Student: The target is the ferric uptake regulation protein from Tepidiphilus: MNDPDFSRCIRDAGGRVTAARLAVLRCLAAAEEPLTPDEVLEHLTQTPGHVPDRVTIYRAIDWLSAHGLVRRLATVGRAARYEPVEDREAHAHFQCRRCGQTRCLPAPSPPLPTLPPGYVAERVELVIHGLCAACRAGENA

The starting minibinder is: GDEALRAMIRFLERIDRDLDAARDGREAKRIYDYAFRRYMQFPAENPGLTEAQDDQLIPMMNRAWRKYLAF

Predicted structure:
């Protein structure tokens, strides 16, 4: 997705196109893995030019998430991570319980369990919790 | 509307004074975290809030963040 598409998505969602909303979408779209809001701020701070205030970045991420433009990934006991919403496939996410790193893994859509009567699924996430290779090596040392 | 915005401004002004009076970083963190939670919930609690009104709160929250970081 490019800048004209980001602006259109924000307007179609009923929002004002702001530098912060664009910067967040660009940052998340370019990232190789889901990021926390502070990681987004860190990336933007390393980019020449005006750096949005921390609160402004958090508010932008909150707005984008509430309006379906970014996806919030649940993280137990750690800051939430975010990635852009795309038209295509679910991917698996691996979360390390030691360091908190999240890695996207290619995965086919898994079979879903049958829901109880009257339940409606609105969203499905596949998250694998475990230890990354680095943290596992440290645990065995 | 305007009443909710004024109440939030008064709340953040109190947070600013509480941060000035905080004794250590742990107390400052508790004060800031409370303010941040209330600020982040404010739009959902006030569906009529415009983006321009919300923009008025951003400098106040940024000042609170800077005061907390000073510890």
């Amino acid at each position: 997705m490019n800048d004209p598409d980001f602006s259109r998505c924000i307007r179609d969602a009923g929002g004002r196109v702001t530098a912060a909303r664009l910067a967040v979408l660009r940052c998340l779209a370019a990232a190789e893995e889901p990021l926390t809001p502070d990681e987004v701020l860190e990336h933007l701070t390393q980019t020449p030019g005006h750096v949005p205030d921390r609160v402004t970045i958090y508010r932008a991420i909150d707005w984008l998430s509430a309006h379906g433009l970014v996806r919030r990934l649940a993280t137990v006991g750690r800051a939430a991570r975010y990635e852009p919403v795309e038209d295509r496939e679910a991917h698996a996410h691996f979360q390390c319980r030691r360091c908190g790193q999240t890695r996207c893994l290619p995965a086919p859509s898994p079979p879903l369990p049958t829901l109880p009567p009257g339940y409606v699924a609105e969203r499905v996430e596949l998250v694998i919790h475990g230890l990354c290779a680095a943290c596992r090596a440290g645990e065995n040392a | 509307g305007d009443e909710a915005l004024r109440a939030m401004i008064r709340f953040l002004e109190r947070i600013d004074r509480d941060l000035d009076a905080a004794r250590d970083g742990r107390e400052a963190k508790r004060i800031y975290d409370y303010a941040f939670r209330r600020y982040m919930q404010f739009p959902a609690e006030n569906p009529g809030l415009t983006e321009a009104q919300d923009d008025q709160l951003i400098p106040m929250m940024n000042r609170a963040w800077r005061k907390y970081l000073a510890f």

All structures and binding outcomes here are computed predictions, untested by experiment.

In the first trial, is the binder with p.Glu51Ser and p.Asp54Gln better, worse or tied?

Tutor: Worse, by prediction, so the starting design stays. Both changes remove a negative charge from helix 3. Neither binder settles reliably on the target, so no contacts explain the difference.

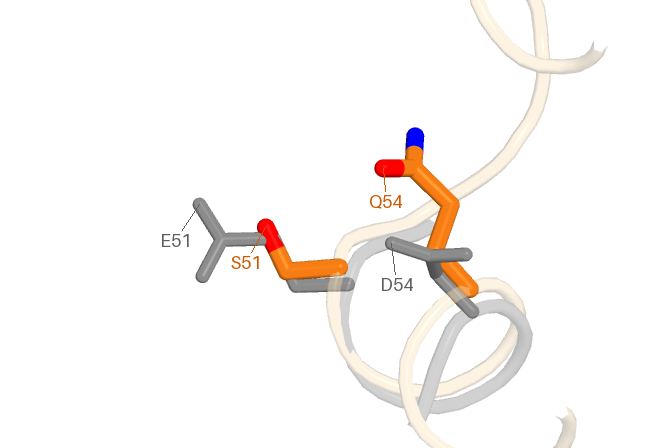
Close-up of p.Glu51Ser and p.Asp54Gln, with old side chains gray and new ones orange; target residues, blue when drawn, are out of range. Here and below, any dashes link polar atoms that lie close in one sampled model; some don't hold up in repeat predictions, and the text doesn't count them.

Student: What happens to affinity with p.Asp54Glu and p.Ile58Glu?

Tutor: Predicted affinity rises sharply, and a well-defined complex appears. Both new helix 3 glutamates form salt bridges with target Arg59, and Glu58 also lies against target Thr56 and Arg59, hydrogen-bonding to the threonine. Long acidic side chains seem to suit this basic, polar patch. The pair is carried forward in the best design so far.

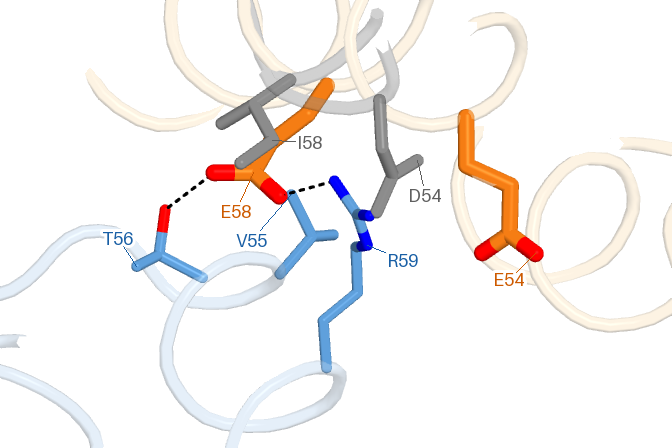
Changes p.Asp54Glu and p.Ile58Glu beside target Val55, Thr56 and Arg59.

Student: Do p.Glu54Leu and p.Asn62Glu help or hurt?

Tutor: They hurt badly in the model, leaving no reliable placement. Leucine cannot keep binder Glu54's salt bridge to target Arg59. Binder Asn62 hydrogen-bonds to target Thr56 and touches target Asp53, which might repel a glutamate.

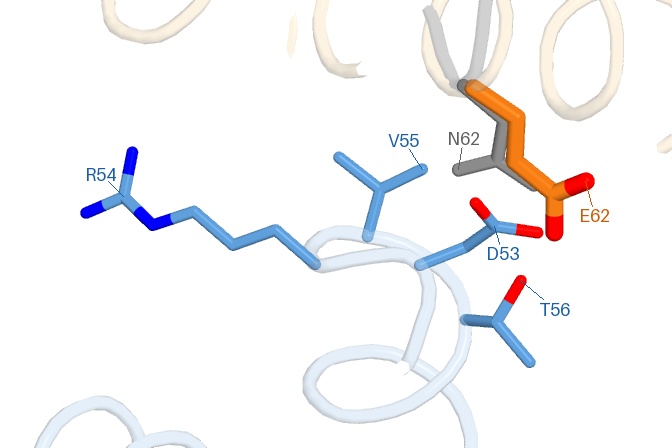
Change p.Asn62Glu overlaid near target Asp53 and Thr56.

Student: What should p.Met40Asp and p.Glu58Asp do to target engagement?

Tutor: Much weaker engagement is predicted, with no clear binding position. Binder Met40, on helix 2, rests against target Tyr58, where aspartate offers little nonpolar surface. Binder Asp58 keeps its charge but may be too short to reach target Thr56 and Arg59.

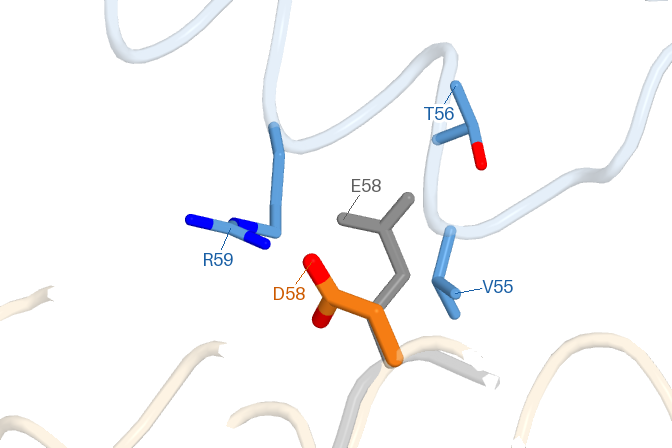
Change p.Glu58Asp overlaid near target Thr56 and Arg59.

Student: Is the variant with p.Tyr32Phe and p.Phe36Trp better, worse or tied?

Tutor: Far worse, as modelled, and its placement is uncertain. On helix 2, Tyr32 contacts target Arg54, while Phe36 fits against target Arg54, Val55 and Tyr58. Both stay aromatic, so the lost hydroxyl, the larger ring or both may spoil the fit.

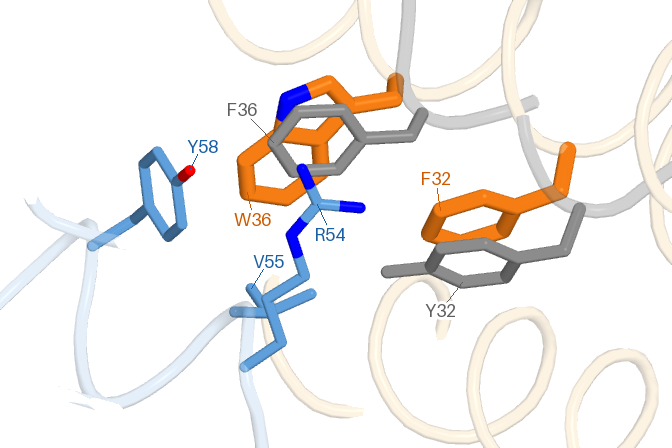
Changes p.Tyr32Phe and p.Phe36Trp beside target Arg54, Val55 and Tyr58.

Student: How does affinity respond to p.Arg38Ala and p.Glu58Ile?

Tutor: Predicted affinity falls steeply, and the complex becomes ill-defined. Binder Arg38, on helix 2, has no stable target partner. The likelier cause is binder Ile58, which cannot replace glutamate's polar bonds to target Thr56 and Arg59, though this trial cannot separate the two.

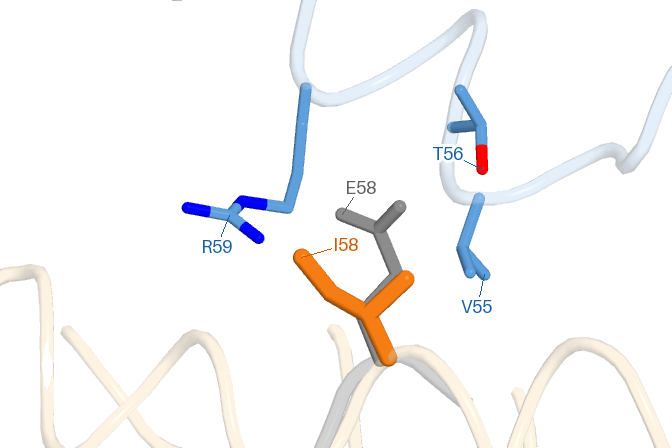
Change p.Glu58Ile overlaid near target Val55, Thr56 and Arg59.

Student: Do p.Asp55Glu and p.Glu58Trp help or hurt?

Tutor: They are predicted to hurt greatly, with no dependable docking. Binder Asp55 and Glu58 both pair with target Arg59. Tryptophan trades one charge for bulk, and lengthening the other acid may misalign it.

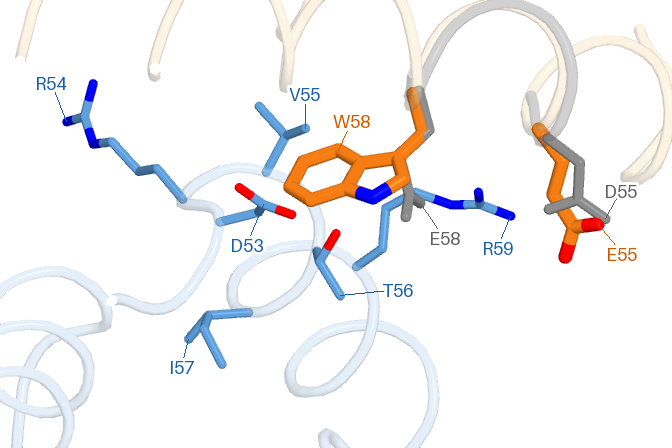
Changes p.Asp55Glu and p.Glu58Trp overlaid near target Val55, Thr56 and Arg59.

Student: What is the outlook for engagement with p.Phe36Glu and p.Glu54Trp?

Tutor: Much weaker engagement is expected, without a settled arrangement. The binder loses both the ring lying against target Arg54, Val55 and Tyr58 and an acid facing target Arg59. Aromatic and acidic groups apparently cannot trade places across these helices.

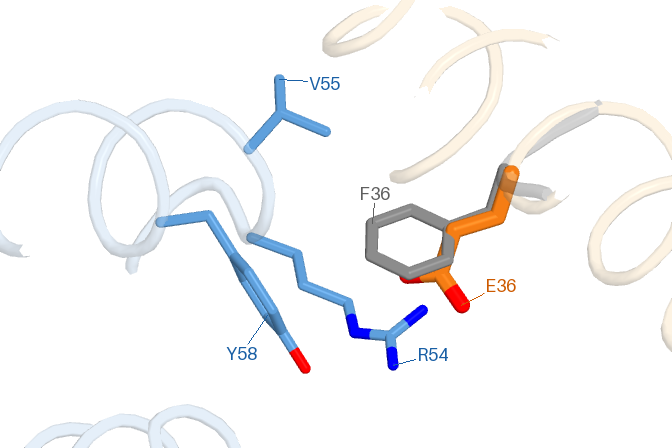
Change p.Phe36Glu overlaid near target Arg54, Val55 and Tyr58.

Student: Better, worse or tied for p.Asp55Gln and p.Leu69Ile?

Tutor: Far worse in the prediction, although the binder still docks. Its neutral Gln55 loses the salt bridge to target Arg59, and its Glu58 no longer nestles against target Thr56. Binder residue 69, late in helix 3, only grazes target Val51 either way, which points toward the lost charge.

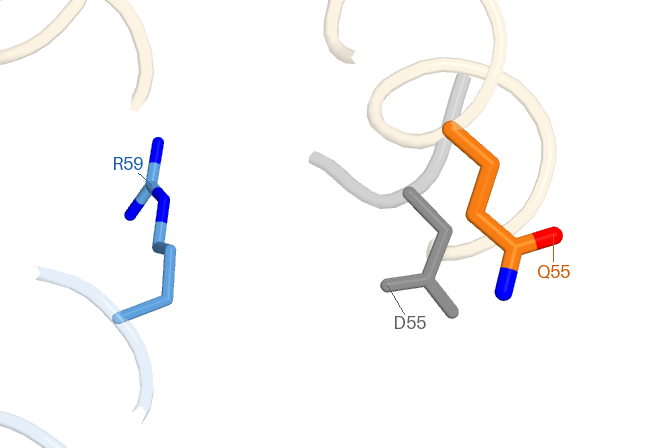
Change p.Asp55Gln beside target Arg59.

Student: What happens to affinity with p.Arg17Ala and p.Leu57Ile?

Tutor: Predicted affinity rises, and both join the best design so far. Neither position, in helices 1 and 3 respectively, holds a target contact before or after, so the effect is presumably indirect. Binder Glu51 gains a salt bridge to target Arg16 and a backbone hydrogen bond with target Arg59. Binder Glu54 takes over from Glu58 in packing against Arg59.

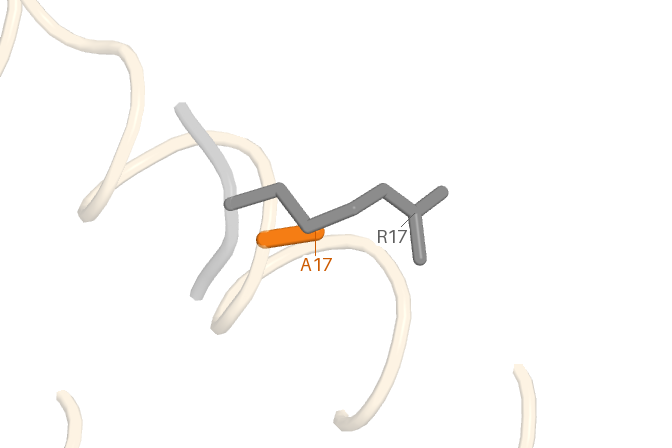
Change p.Arg17Ala, with no target residue near enough to draw.

Student: Do p.Phe36Glu and p.Glu51Tyr help or hurt?

Tutor: They hurt severely in the model, which no longer places the binder reliably. Tyrosine cannot keep binder Glu51's salt bridges to target Arg16 and Arg21, and binder Glu36 puts a charge where a ring meets target Val55 and Tyr58. Either could be responsible.

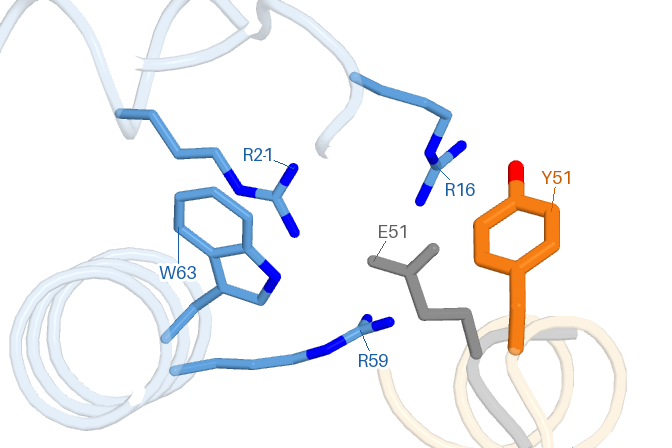
Change p.Glu51Tyr overlaid near target Arg16, Arg21, Arg59 and Trp63.

Student: What should p.Phe71Ala do to engagement?

Tutor: Stronger engagement is predicted, so the change is kept. The binder's terminal residue makes no lasting target contact in either form, but its Trp65 and Leu69 now press against target Val51. Removing the ring may let the end of helix 3 settle closer.

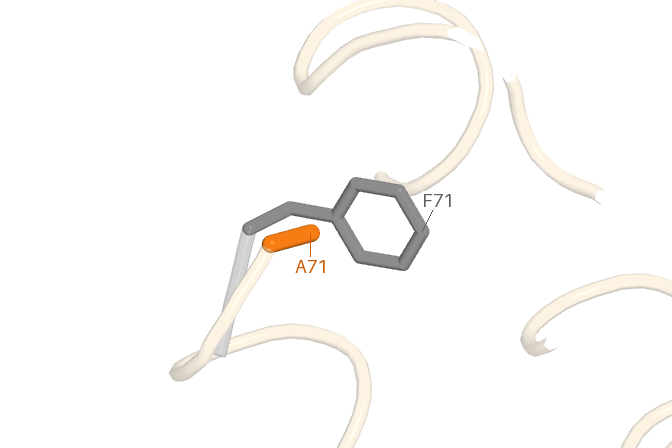
Change p.Phe71Ala, with no target residue in range.

Student: Is p.Pro43Val better, worse or tied?

Tutor: About tied, as computed, so proline stays. Neither side chain at this helix 2 position engages the target steadily. Binder Glu58 gains contact with target Val55 while binder Trp65 loses target Val51, perhaps an even trade.

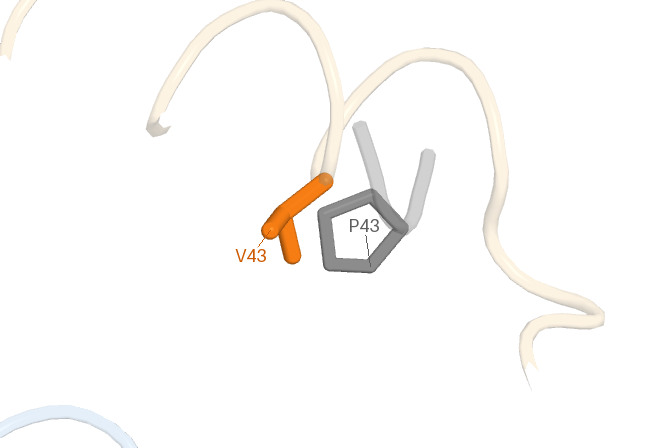
Change p.Pro43Val, with no target residue close enough to show.

Student: Where does affinity go with p.Glu54Asp and p.Glu58Ile?

Tutor: Predicted affinity falls sharply, and the defined complex disappears. These changes restore the binder's starting residues, shortening one acid facing target Arg59 and removing the other, along with its hydrogen bond to target Thr56. The intervening gains apparently cannot compensate.

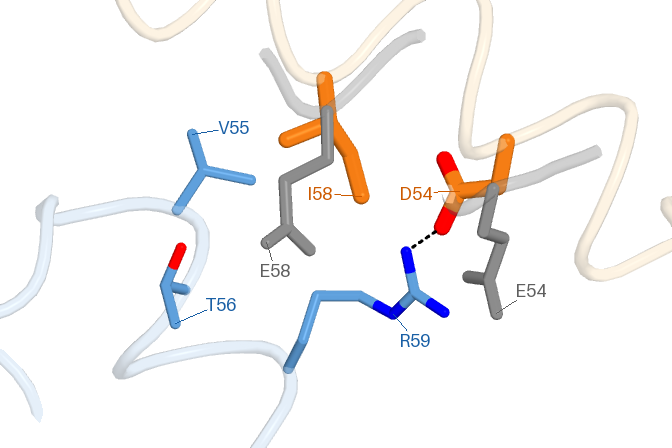
Changes p.Glu54Asp and p.Glu58Ile beside target Val55, Thr56 and Arg59.

Student: Do p.Asp55Asn and p.Leu69Tyr help or hurt?

Tutor: They hurt greatly, by prediction. Binder Tyr69 still meets target Val51, as leucine does, while binder Asn55 reduces the salt bridge with target Arg59 to a hydrogen bond. Like the glutamine trial, this suggests that the charge matters, although both trials also alter position 69.

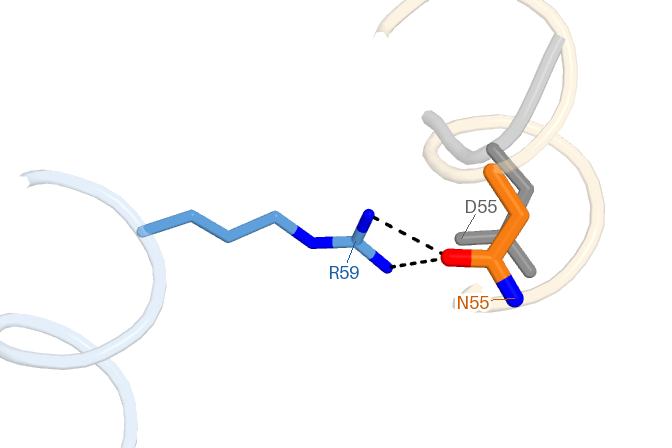
Change p.Asp55Asn beside target Arg59.

Student: What is the forecast for engagement with p.Tyr39Ala and p.Glu54Asp?

Tutor: Much weaker engagement is expected, with no trustworthy placement. Alanine removes the helix 2 ring that covers target Val55, and binder Asp54 may reach target Arg59 less easily than glutamate does.

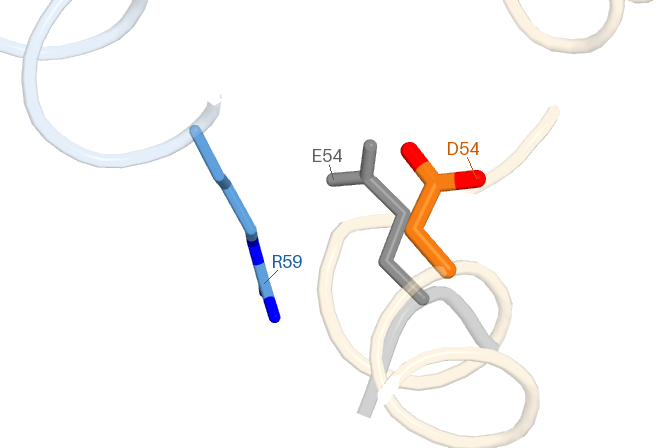
Change p.Glu54Asp overlaid near target Arg59.

Student: Are p.Met40Arg and p.Pro43Val together better, worse or tied?

Tutor: Better in the prediction, and both are carried forward. Binder Arg40 keeps methionine's packing against target Tyr58 and adds a salt bridge to target Asp62, which binder Val43 just brushes. Binder Glu58 now touches target Val55, and binder Asn62 hydrogen-bonds to that valine's backbone. Since p.Pro43Val alone ties, arginine probably supplies the gain, though the two may cooperate.

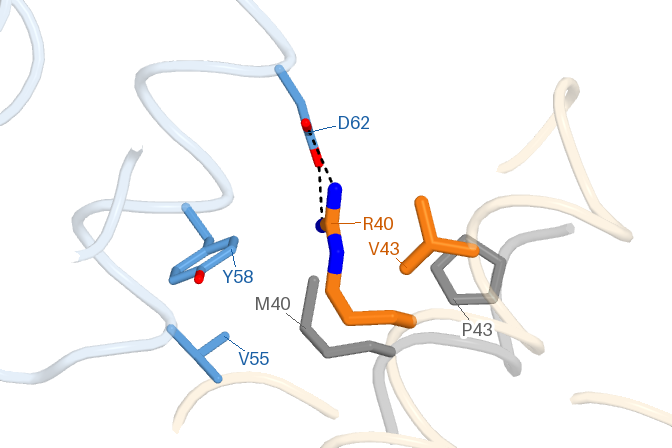
Changes p.Met40Arg and p.Pro43Val beside target Val55, Tyr58 and Asp62.

Student: What happens to affinity with p.Phe36Met and p.Glu54Ile?

Tutor: Predicted affinity falls a long way. Binder Met36 keeps contact with target Val55 but loses Arg54 and Tyr58, and binder Ile54 touches target Arg59 without a salt bridge. Although binder Tyr32 gains a hydrogen bond to target Arg54, the binder also loses Arg40's salt bridge, Glu51's backbone hydrogen bond and Trp65's contact with target Val51, suggesting a wider loosening.

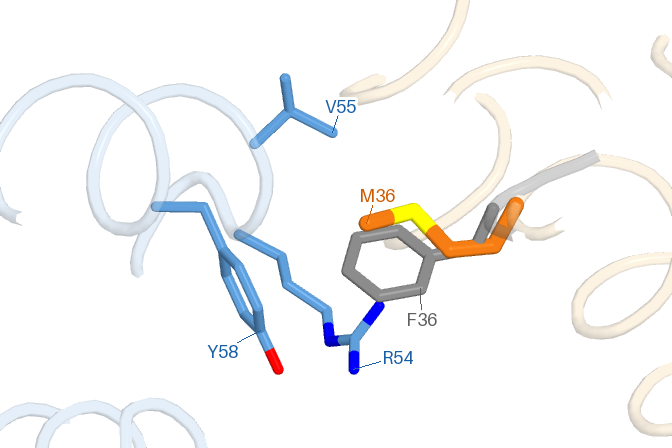
Change p.Phe36Met beside target Arg54, Val55 and Tyr58.

Student: Which design is best overall?

Tutor: The one carrying p.Arg17Ala, p.Met40Arg, p.Pro43Val, p.Asp54Glu, p.Leu57Ile, p.Ile58Glu and p.Phe71Ala. It is predicted to be far better than the start, with a confidently modelled interface.

Its sequence is: GDEALRAMIRFLERIDADLDAARDGREAKRIYDYAFRRYRQFVAENPGLTEAQEDQIEPMMNRAWRKYLAA

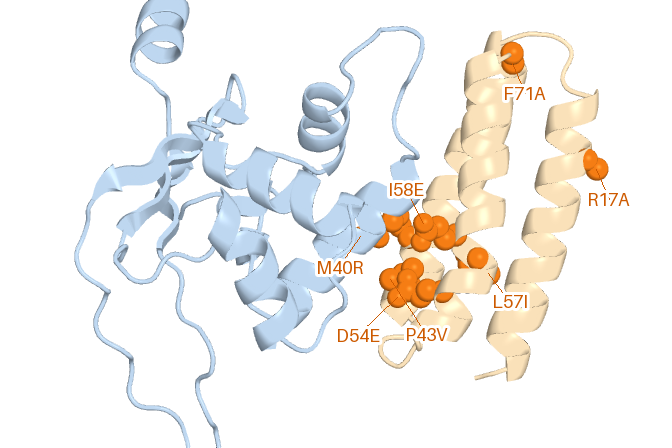
The whole final complex, target pale blue and binder pale orange, with side chains that differ from the start as orange spheres.

Student: So what does this target want from a binder?

Tutor: The predictions favor an acidic helix 3, with Glu54, Asp55 and Glu58 around target Arg59, and Glu51 paired with target Arg21. Binder Glu58 and Asn62 hydrogen-bond to target Thr56, and binder Arg66 pairs with target Asp53. Larger nonpolar side chains complete that helix: Met61 against target Val55, Trp65 across target Leu41 and Val51 through Arg54, and Leu69 against target Val51.

On helix 2, they favor aromatic Tyr32, Phe36 and Tyr39 over the target's Arg54, Val55 and Tyr58, plus a long, positive Arg40 reaching target Asp62. Away from the interface, a small residue at binder position 71 also helps.

They argue against neutralizing or resizing the helix 3 acids, replacing the helix 2 rings, or putting an acid beside target Asp53. Those warnings come from paired changes, so each residue's share remains an inference.